Scientist: How does a nanobody grip a helical surface where charged lysines lie among greasy side chains and bare glycines? That is the problem posed by this site on aspartyl-tRNA(Asn) amidotransferase from Bacillota.

The target sequence, possibly a single domain, is MIGLIDKGTISNKIAKTVFKEMLESGKLPQQIVEEKGLVQISDEGAIKSIVEQVVAANPQSVEDFKAGKQKAIGFLVGQVMKESKGKANPALVNQLLAEVLSR

The starting nanobody is DVQLVESGGGLVQPGGSLRLSCAASESIDEYDSDAWYRQGPGEQRELVAVIFSDGTIIYADSVKGRFTISRDNAKNMVYLLMSNLRPEDTAVYYCNRNFLGPWGQGTQVTVSS

Co-folded model of the target and the binder:
């Protein structure tokens, strides 16, 4: 689970883990944190872009979800997973879909 | 809720083969994607293989060329054929529909000499 939920507690725990791994390597911890932090932001941003594309491309499924048809979210998650070639975290995808569809 | 029941696990020697089965309580419709995940001891659950609603198939790099996912819509079954098994394939294997829970009990695969 690399795509982080926007919670301070989860971010702090992952930062601790990354720092401990960098101490093992003996390299610049601040530089590695910046690289991994930027990659995580880009990954989440890339997933959010795919989520927006999928929502735009599937208006009937979006309407079905807003009408309370729970299976529509599963199909939309599937479309995002397909566009990300299976690399996206499904829990993050589900979270981002819920955010986009709620406005 | 869709109920998914995994079976076909067992103890197998390295290089061996197993076929896992996933019986679903609801028919596969044209919008469903079905996947196999696995979770080794102390590890996070990871995607192994998925067949998407349009028939596109993706495998995790660690199993590519060794595992084959398939499904039989008439029987409401999803399969994972595992070949050339390695000790690192040891895990509880789960099937899942549309990438979200709930999760069943899974089926244990143990690869050991």
């Amino acid at each position: 689970m690399i795509g982080l939920i926007d919670k301070g507690t989860i971010s702090n725990k992952i930062a601790k883990t990354v720092f401990k791994e960098m101490l093992e390597s003996g390299k610049l911890p601040q530089q590695i944190v910046e690289e991994k932090g930027l990659v995580q932001i880009s990954d989440e941003g890339a997933i959010k872009s795919i989520v927006e594309q999928v929502v735009a491309a599937n208006p009937q499924s979006v309407e079905d979800f807003k009408a309370g048809k729970q299976k529509a979210i599963g199909f939309l998650v599937g479309q995002v997973m397909k566009e990300s070639k299976g690399k996206a975290n499904p829990a993050l995808v589900n979270q981002l879909l819920a955010e986009v569809l709620s406005r | 809720d869709v109920q998914l029941v995994e079976s076909g696990g067992g103890l197998v020697q390295p290089g061996g083969s197993l076929r896992l089965s996933c019986a679903a309580s609801e028919s596969i419709d044209e919008y469903d994607s079905d996947a196999w995940y696995r979770q080794g001891p102390g590890e996070q659950r990871e995607l192994v293989a998925v067949i998407f609603s349009d028939g596109t198939i993706i495998y995790a790099d660690s199993v590519k060329g060794r595992f084959t996912i398939s499904r039989d819509n008439a029987k409401n079954m999803v399969y994972l054929l595992m070949s050339n098994l390695r000790p690192e394939d040891t895990a509880v294997y789960y099937c899942n529909r549309n990438f979200l829970g709930p999760w069943g009990q899974g089926t244990q695969v143990t690869v050991s000499s």

Colleague: All structures and outcomes here are computed, so experiments could tell a different story. Numbering is sequential along each chain, without an antibody scheme. Initially, binder F99 in CDR3 lies against target V77, G78, M81 and P90. In CDR2, binder F52 meets target M81 and K82, and binder D54 forms a salt bridge with that lysine. Each trial is compared with the reference, the best design so far.

Scientist: What does Y31->H/I57->L/I58->L do?

Colleague: Predicted affinity increases, and this becomes the reference. In CDR1, histidine touches target F75 as tyrosine did. In CDR2, L58 keeps isoleucine's contact with target K85, while position 57 stays uninvolved. With the partners unchanged, the contacts don't explain the gain.

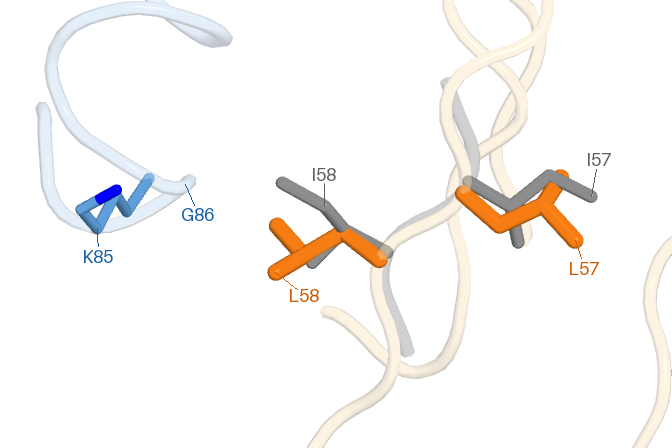
I58->L and I57->L near target K85 and G86, with old side chains gray, new ones orange and target residues blue. In every panel, a dashed line is a polar contact in that particular model; the text goes by what most predictions agree on, which may be fewer bonds.

Scientist: And D29->S/E30->R/H31->Y, all in CDR1?

Colleague: Predicted affinity is essentially unchanged, so the reference stays. Binder positions 29 and 30 have no lasting contact before or after, which may be why losing two negative charges matters little. Either ring at 31 reaches target F75.

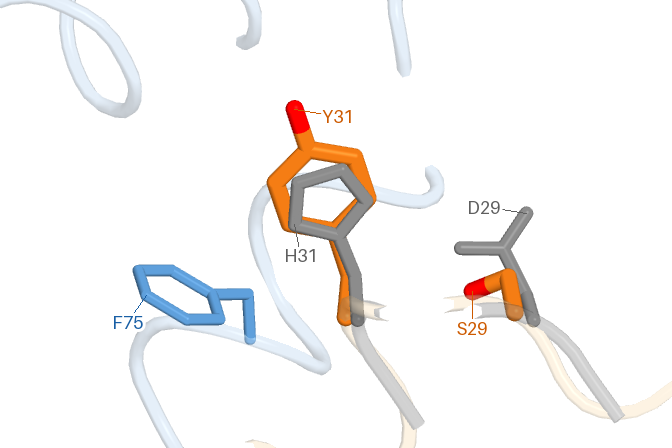
H31->Y and D29->S with target F75, the old binder overlaid on the new pose.

Scientist: What about F52->I/S53->T/F99->G?

Colleague: It is predicted to bind far worse, with no reliable placement on the target. Binder S53 only grazed target F75 and Q79, but both phenylalanines covered target M81 and its neighbors. Losing those rings, especially to a glycine with no side chain, plausibly removes much of the hydrophobic contact.

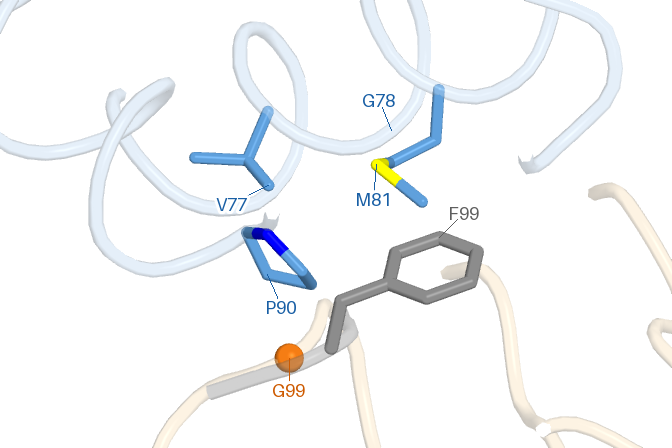
F99->G modelled on the earlier pose, beside target V77, G78, M81 and P90.

Scientist: How does D54->G/L58->F/N98->Q fare?

Colleague: This is expected to be a much weaker binder. Glycine gives up the salt bridge to target K82. Binder F58 touches target G86 as well as K85, S53 settles against target F75, and Q98 in CDR3 retains asparagine's contact with target G74. The lost charge pair is a likely cost, though it isn't isolated.

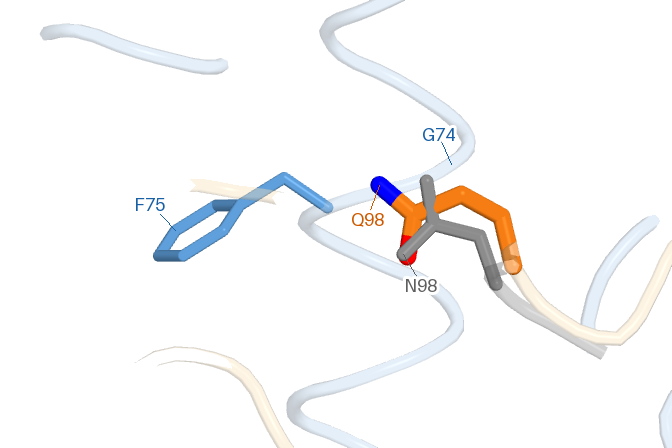
N98->Q beside target G74 and F75.

Scientist: Suppose the substitutions are S33->D/F52->D/D54->I.

Colleague: Predicted affinity decreases sharply, and the model cannot settle on a complex. Aspartate replaces the ring against target M81, while isoleucine cannot pair with the charge of target K82. Binder S33 in CDR1 skimmed target G78, probably a poor place to bury another charge.

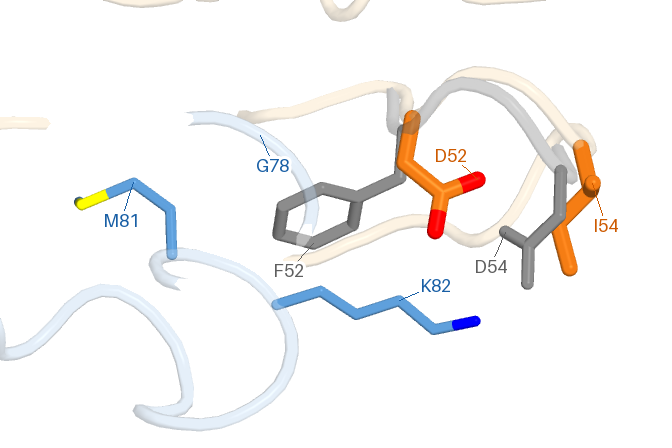
F52->D and D54->I modelled on the earlier pose, near target G78, M81 and K82.

Scientist: What happens with E26->R/S33->I/F99->L?

Colleague: The variant is predicted to bind much worse and has no dependable pose. Binder E26 in CDR1 paired with target K71, which arginine would tend to repel. Isoleucine adds bulk near target G78, and leucine at 99 lacks the ring's broad face. Any of these could contribute.

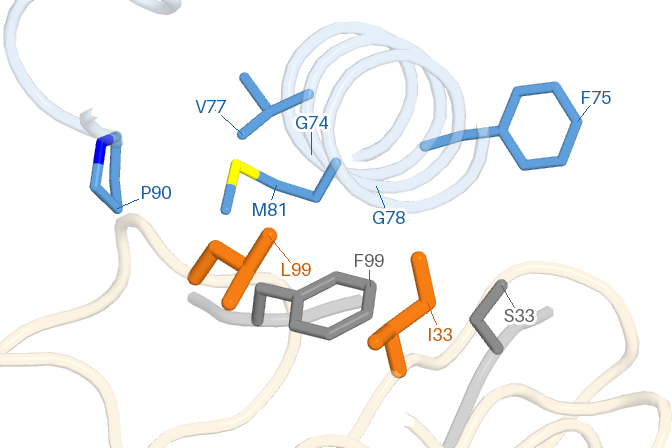
F99->L and S33->I with target G74, F75, V77, G78, M81 and P90.

Scientist: And S53->P/T56->S/F99->Y?

Colleague: Predicted affinity decreases greatly. Yet binder Y99 keeps phenylalanine's partners, P53 rests on target F75, and S56 hydrogen-bonds to target K82, which threonine simply touched. Target K71 trades binder E26 for D29 and D32. These contacts don't account for the drop, though a buried hydroxyl or a proline-constrained CDR2 might.

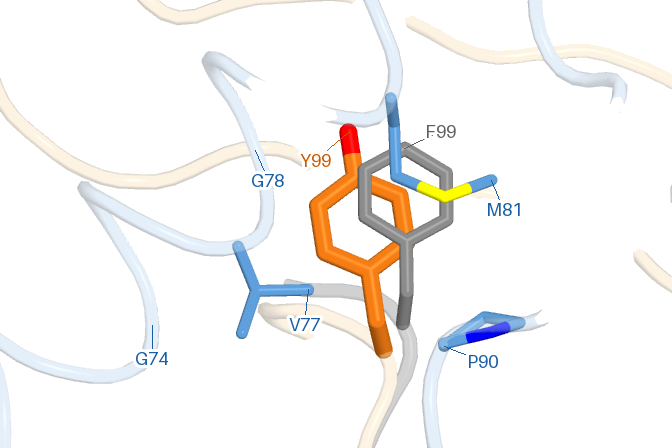
F99->Y among target G74, V77, G78, M81 and P90.

Scientist: Where does F52->I/D54->N/F99->M lead?

Colleague: To a far weaker predicted binder, whose position is unresolved. Asparagine resembles aspartate but offers target K82 no charge. Isoleucine and methionine remain hydrophobic, so perhaps the surface around target M81 needs flat rings as well as greasiness.

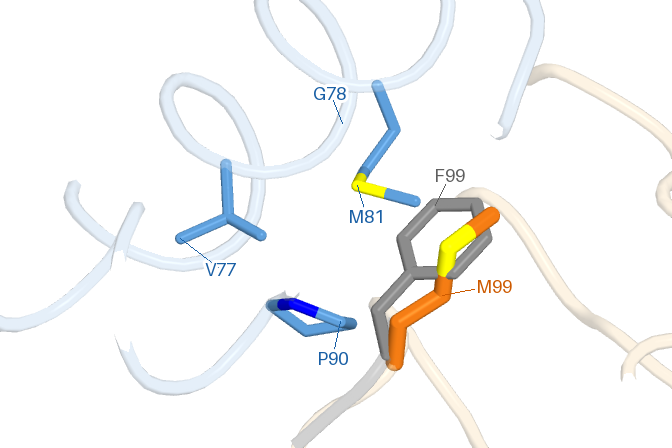
F99->M modelled on the earlier pose, facing target V77, G78, M81 and P90.

Scientist: What of D54->I/F99->I/L100->Y?

Colleague: It is expected to bind far worse, again without a trustworthy pose. The acid facing target K82 and the ring over target V77 and P90 both go. Tyrosine is also bulkier than the CDR3 leucine that met target N94, but its share of the loss is unknown.

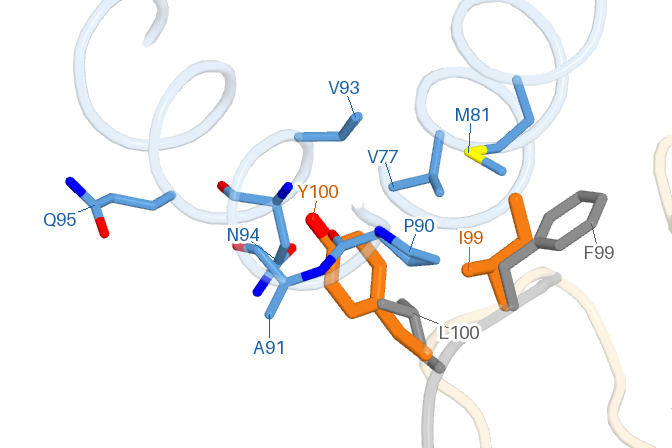
L100->Y and F99->I modelled on the earlier pose, near target V77, M81, P90 and N94.

Scientist: How about S53->N/L58->F/L100->F?

Colleague: Predicted affinity decreases steeply. The nanobody repositions, with F100 meeting target I73 instead of N94 and F58 extending to target G86. Binder N53 only brushes target F75, F52 gains target G78, and target K71 again swaps acidic partners. The larger side chains may force a poorer fit.

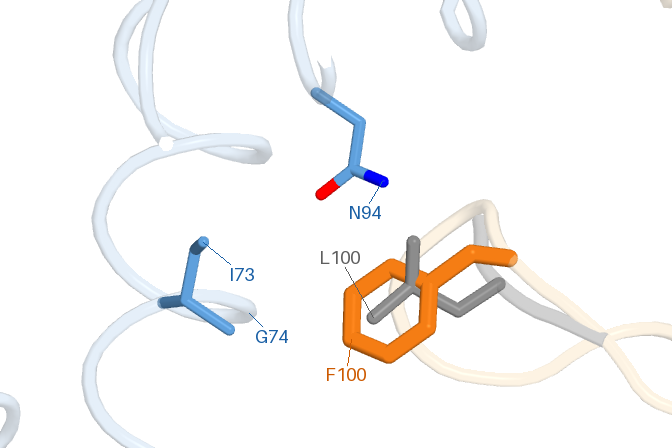
L100->F with target I73, G74 and N94, the old binder overlaid on the new pose.

Scientist: What comes of D29->T/D34->M/G101->D?

Colleague: This is expected to be a stronger binder, and it becomes the reference. None of these positions, two in CDR1 and one in CDR3, holds a persistent target contact before or after. Elsewhere, binder S53 gains a hydrogen bond to target Q79, while E26 loses its salt bridge to target K71. The effect may be indirect, through loop shape, and no single substitution can be credited.

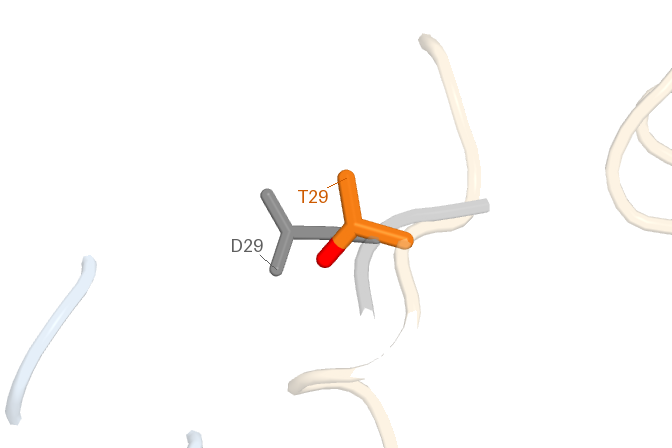
D29->T, the old binder overlaid on the new pose, with no target residue close enough to draw.

Scientist: From there, what does F52->I/L58->V/N98->D do?

Colleague: It is predicted to bind much worse, and no convincing complex emerges. Smaller side chains replace those against target M81, K82 and K85, plausibly leaving gaps. Aspartate also brings a charge to target G74, which has no side chain to balance it.

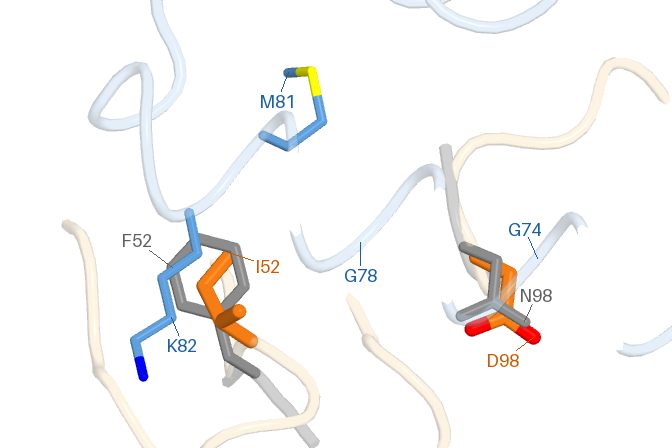
F52->I and N98->D modelled on the earlier pose, near target G74, G78, M81 and K82.

Scientist: And S33->T/F52->V/L100->I?

Colleague: A large decrease in affinity is predicted. Binder V52 meets target G78 instead of M81 and K82. I100 just grazes target N94, whereas the reference's leucine reaches both it and V77. In the altered pose, binder T33 hydrogen-bonds to the target G74 backbone and D61 pairs with target K87, but the bond to target Q79 disappears. The new polar contacts apparently cannot compensate.

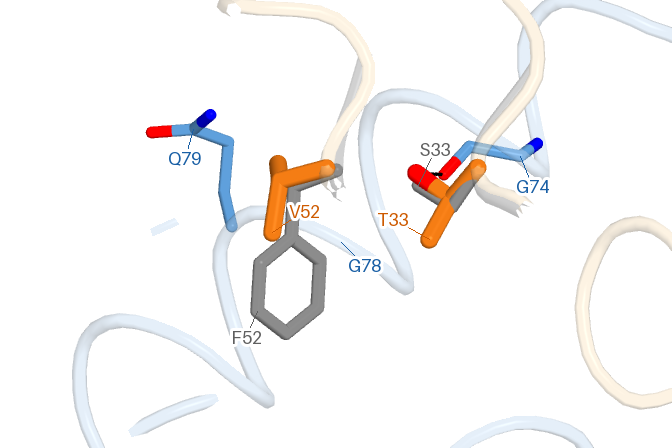
F52->V and S33->T with target G74, G78 and Q79, the old binder overlaid on the new pose.

Scientist: What about T56->S/N98->H/L100->M?

Colleague: This should be a far weaker binder, by prediction. Binder position 56 remains marginal at target K82, H98 adds a hydrogen bond to the target G74 backbone, and E26 regains target K71. M100 keeps target V77 but exchanges N94 for I73. That exchange may matter, although the contacts give no clear cause.

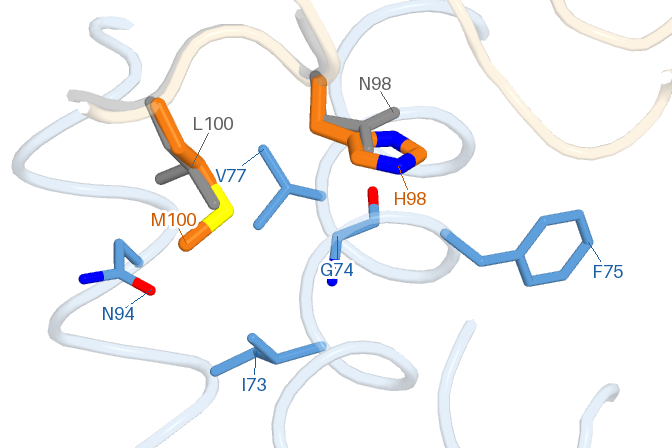
L100->M and N98->H near target I73, G74, F75, V77 and N94.

Scientist: How does F52->P/D54->N/L100->I compare?

Colleague: Predicted affinity decreases heavily, leaving the binding geometry uncertain. Target M81 loses an aromatic partner, and target K82 loses that same ring plus its countercharge. Proline may also distort CDR2, while isoleucine branches closer to the backbone than the leucine spanning target V77 and N94.

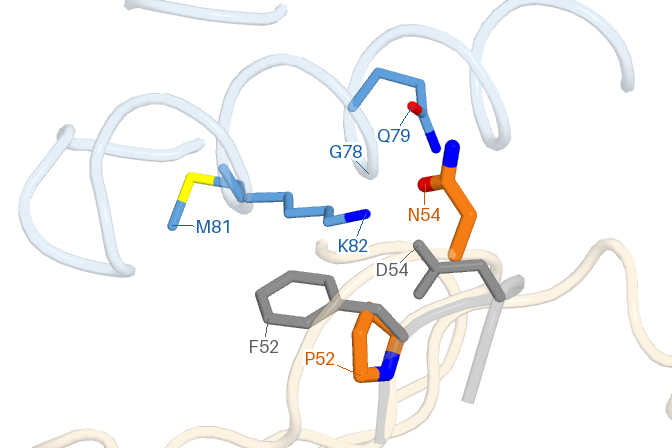
F52->P and D54->N modelled on the earlier pose, near target G78, Q79, M81 and K82.

Scientist: And H31->Y/M34->D/N98->D?

Colleague: It is predicted to bind worse. Binder position 31 goes from brushing target F75 to brushing K71, 34 remains out of contact, and D98 still meets target G74. As the nanobody moves, its F52 loses target M81, its S53 loses target Q79, and its L100 loses target V77. Tyrosine at 31 was tolerated earlier, so the added acids seem likelier causes.

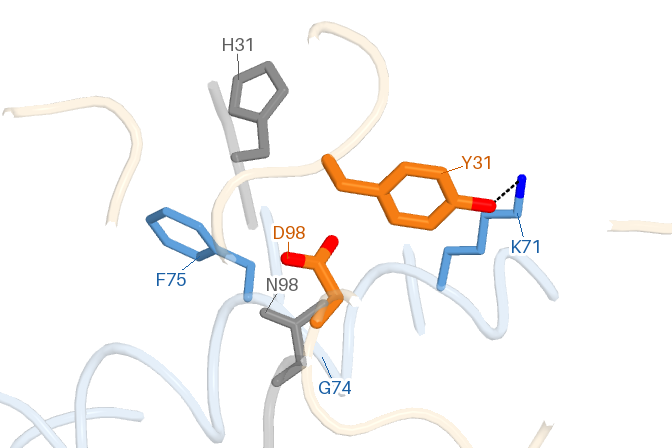
N98->D and H31->Y with target K71, G74 and F75.

Scientist: What does H31->Y/N98->D/F99->Y give?

Colleague: A much weaker binder is expected. The same contacts with target M81, Q79 and V77 are lost as in the previous trial. In addition, binder Y31 drifts free, D98 hardly reaches target G74, and Y99 misses target P90. The repeated movement casts suspicion on D98, and the hydroxyl at 99 may worsen the fit.

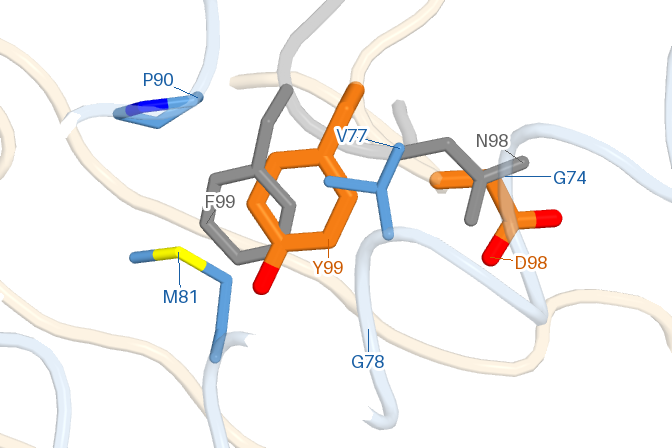
F99->Y and N98->D near target G74, V77, G78, M81 and P90.

Scientist: And S53->N/T56->N/L100->H?

Colleague: Predicted affinity decreases substantially. Binder N53 hydrogen-bonds to the target F75 backbone instead of Q79, and N56 remains peripheral to target K82. H100 hydrogen-bonds to target N94 but leaves V77. The nanobody resettles, with F99 gaining a backbone bond to target N94 and losing P90. These bonds seem a poor trade for hydrophobic contact.

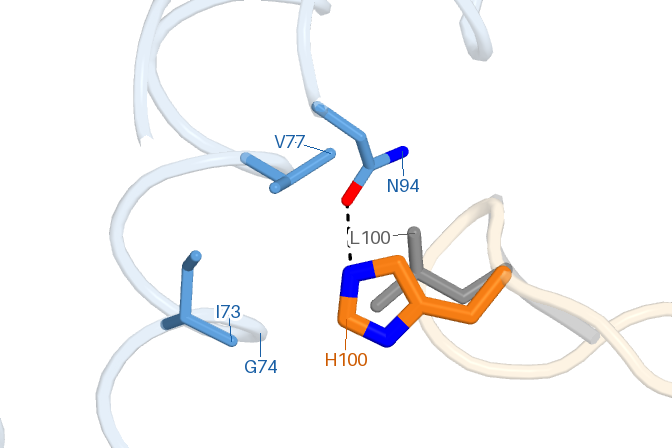
L100->H beside target I73, G74, V77 and N94.

Scientist: Which design is best overall?

Colleague: The one combining Y31->H/I57->L/I58->L with D29->T/D34->M/G101->D. It is predicted to bind far better than the start, with moderate confidence in its interface.

Its sequence is DVQLVESGGGLVQPGGSLRLSCAASESITEHDSMAWYRQGPGEQRELVAVIFSDGTLLYADSVKGRFTISRDNAKNMVYLLMSNLRPEDTAVYYCNRNFLDPWGQGTQVTVSS

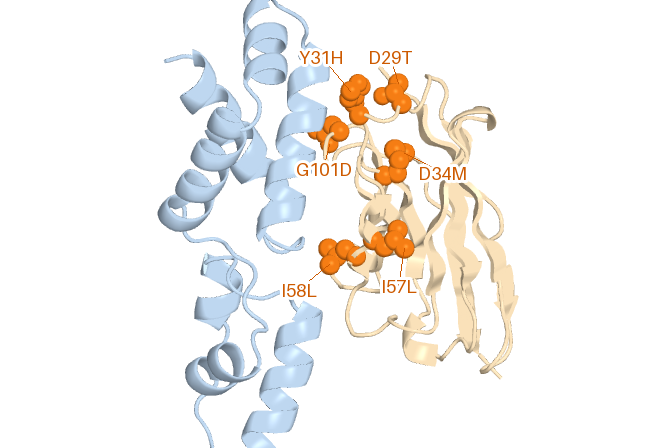
The final complex, with the target pale blue, the binder pale orange and side chains differing from the start as orange spheres.

Scientist: So what does this target want from a binder?

Colleague: The predictions favor phenylalanine at binder 99, over target V77, G78, M81 and P90, and at 52, against target M81 and K82. Around them, they favor aspartate at 54 for target K82, a small serine at 53 for target Q79, and neutral asparagine at 98 beside target G74. Leucine suits 100, spanning target V77 and N94, and 58, along target K85. The nanobody's framework also takes part, with E43 pairing with target K16 and L47 touching target G86.

They disfavor replacing either phenylalanine, even with tyrosine at 99, removing the charge at 54, putting an acid at 98, or trading hydrophobic contact for extra hydrogen bonds. Because substitutions came in groups, each preference is an inference. The predicted gains came with that core intact and changes around its edges.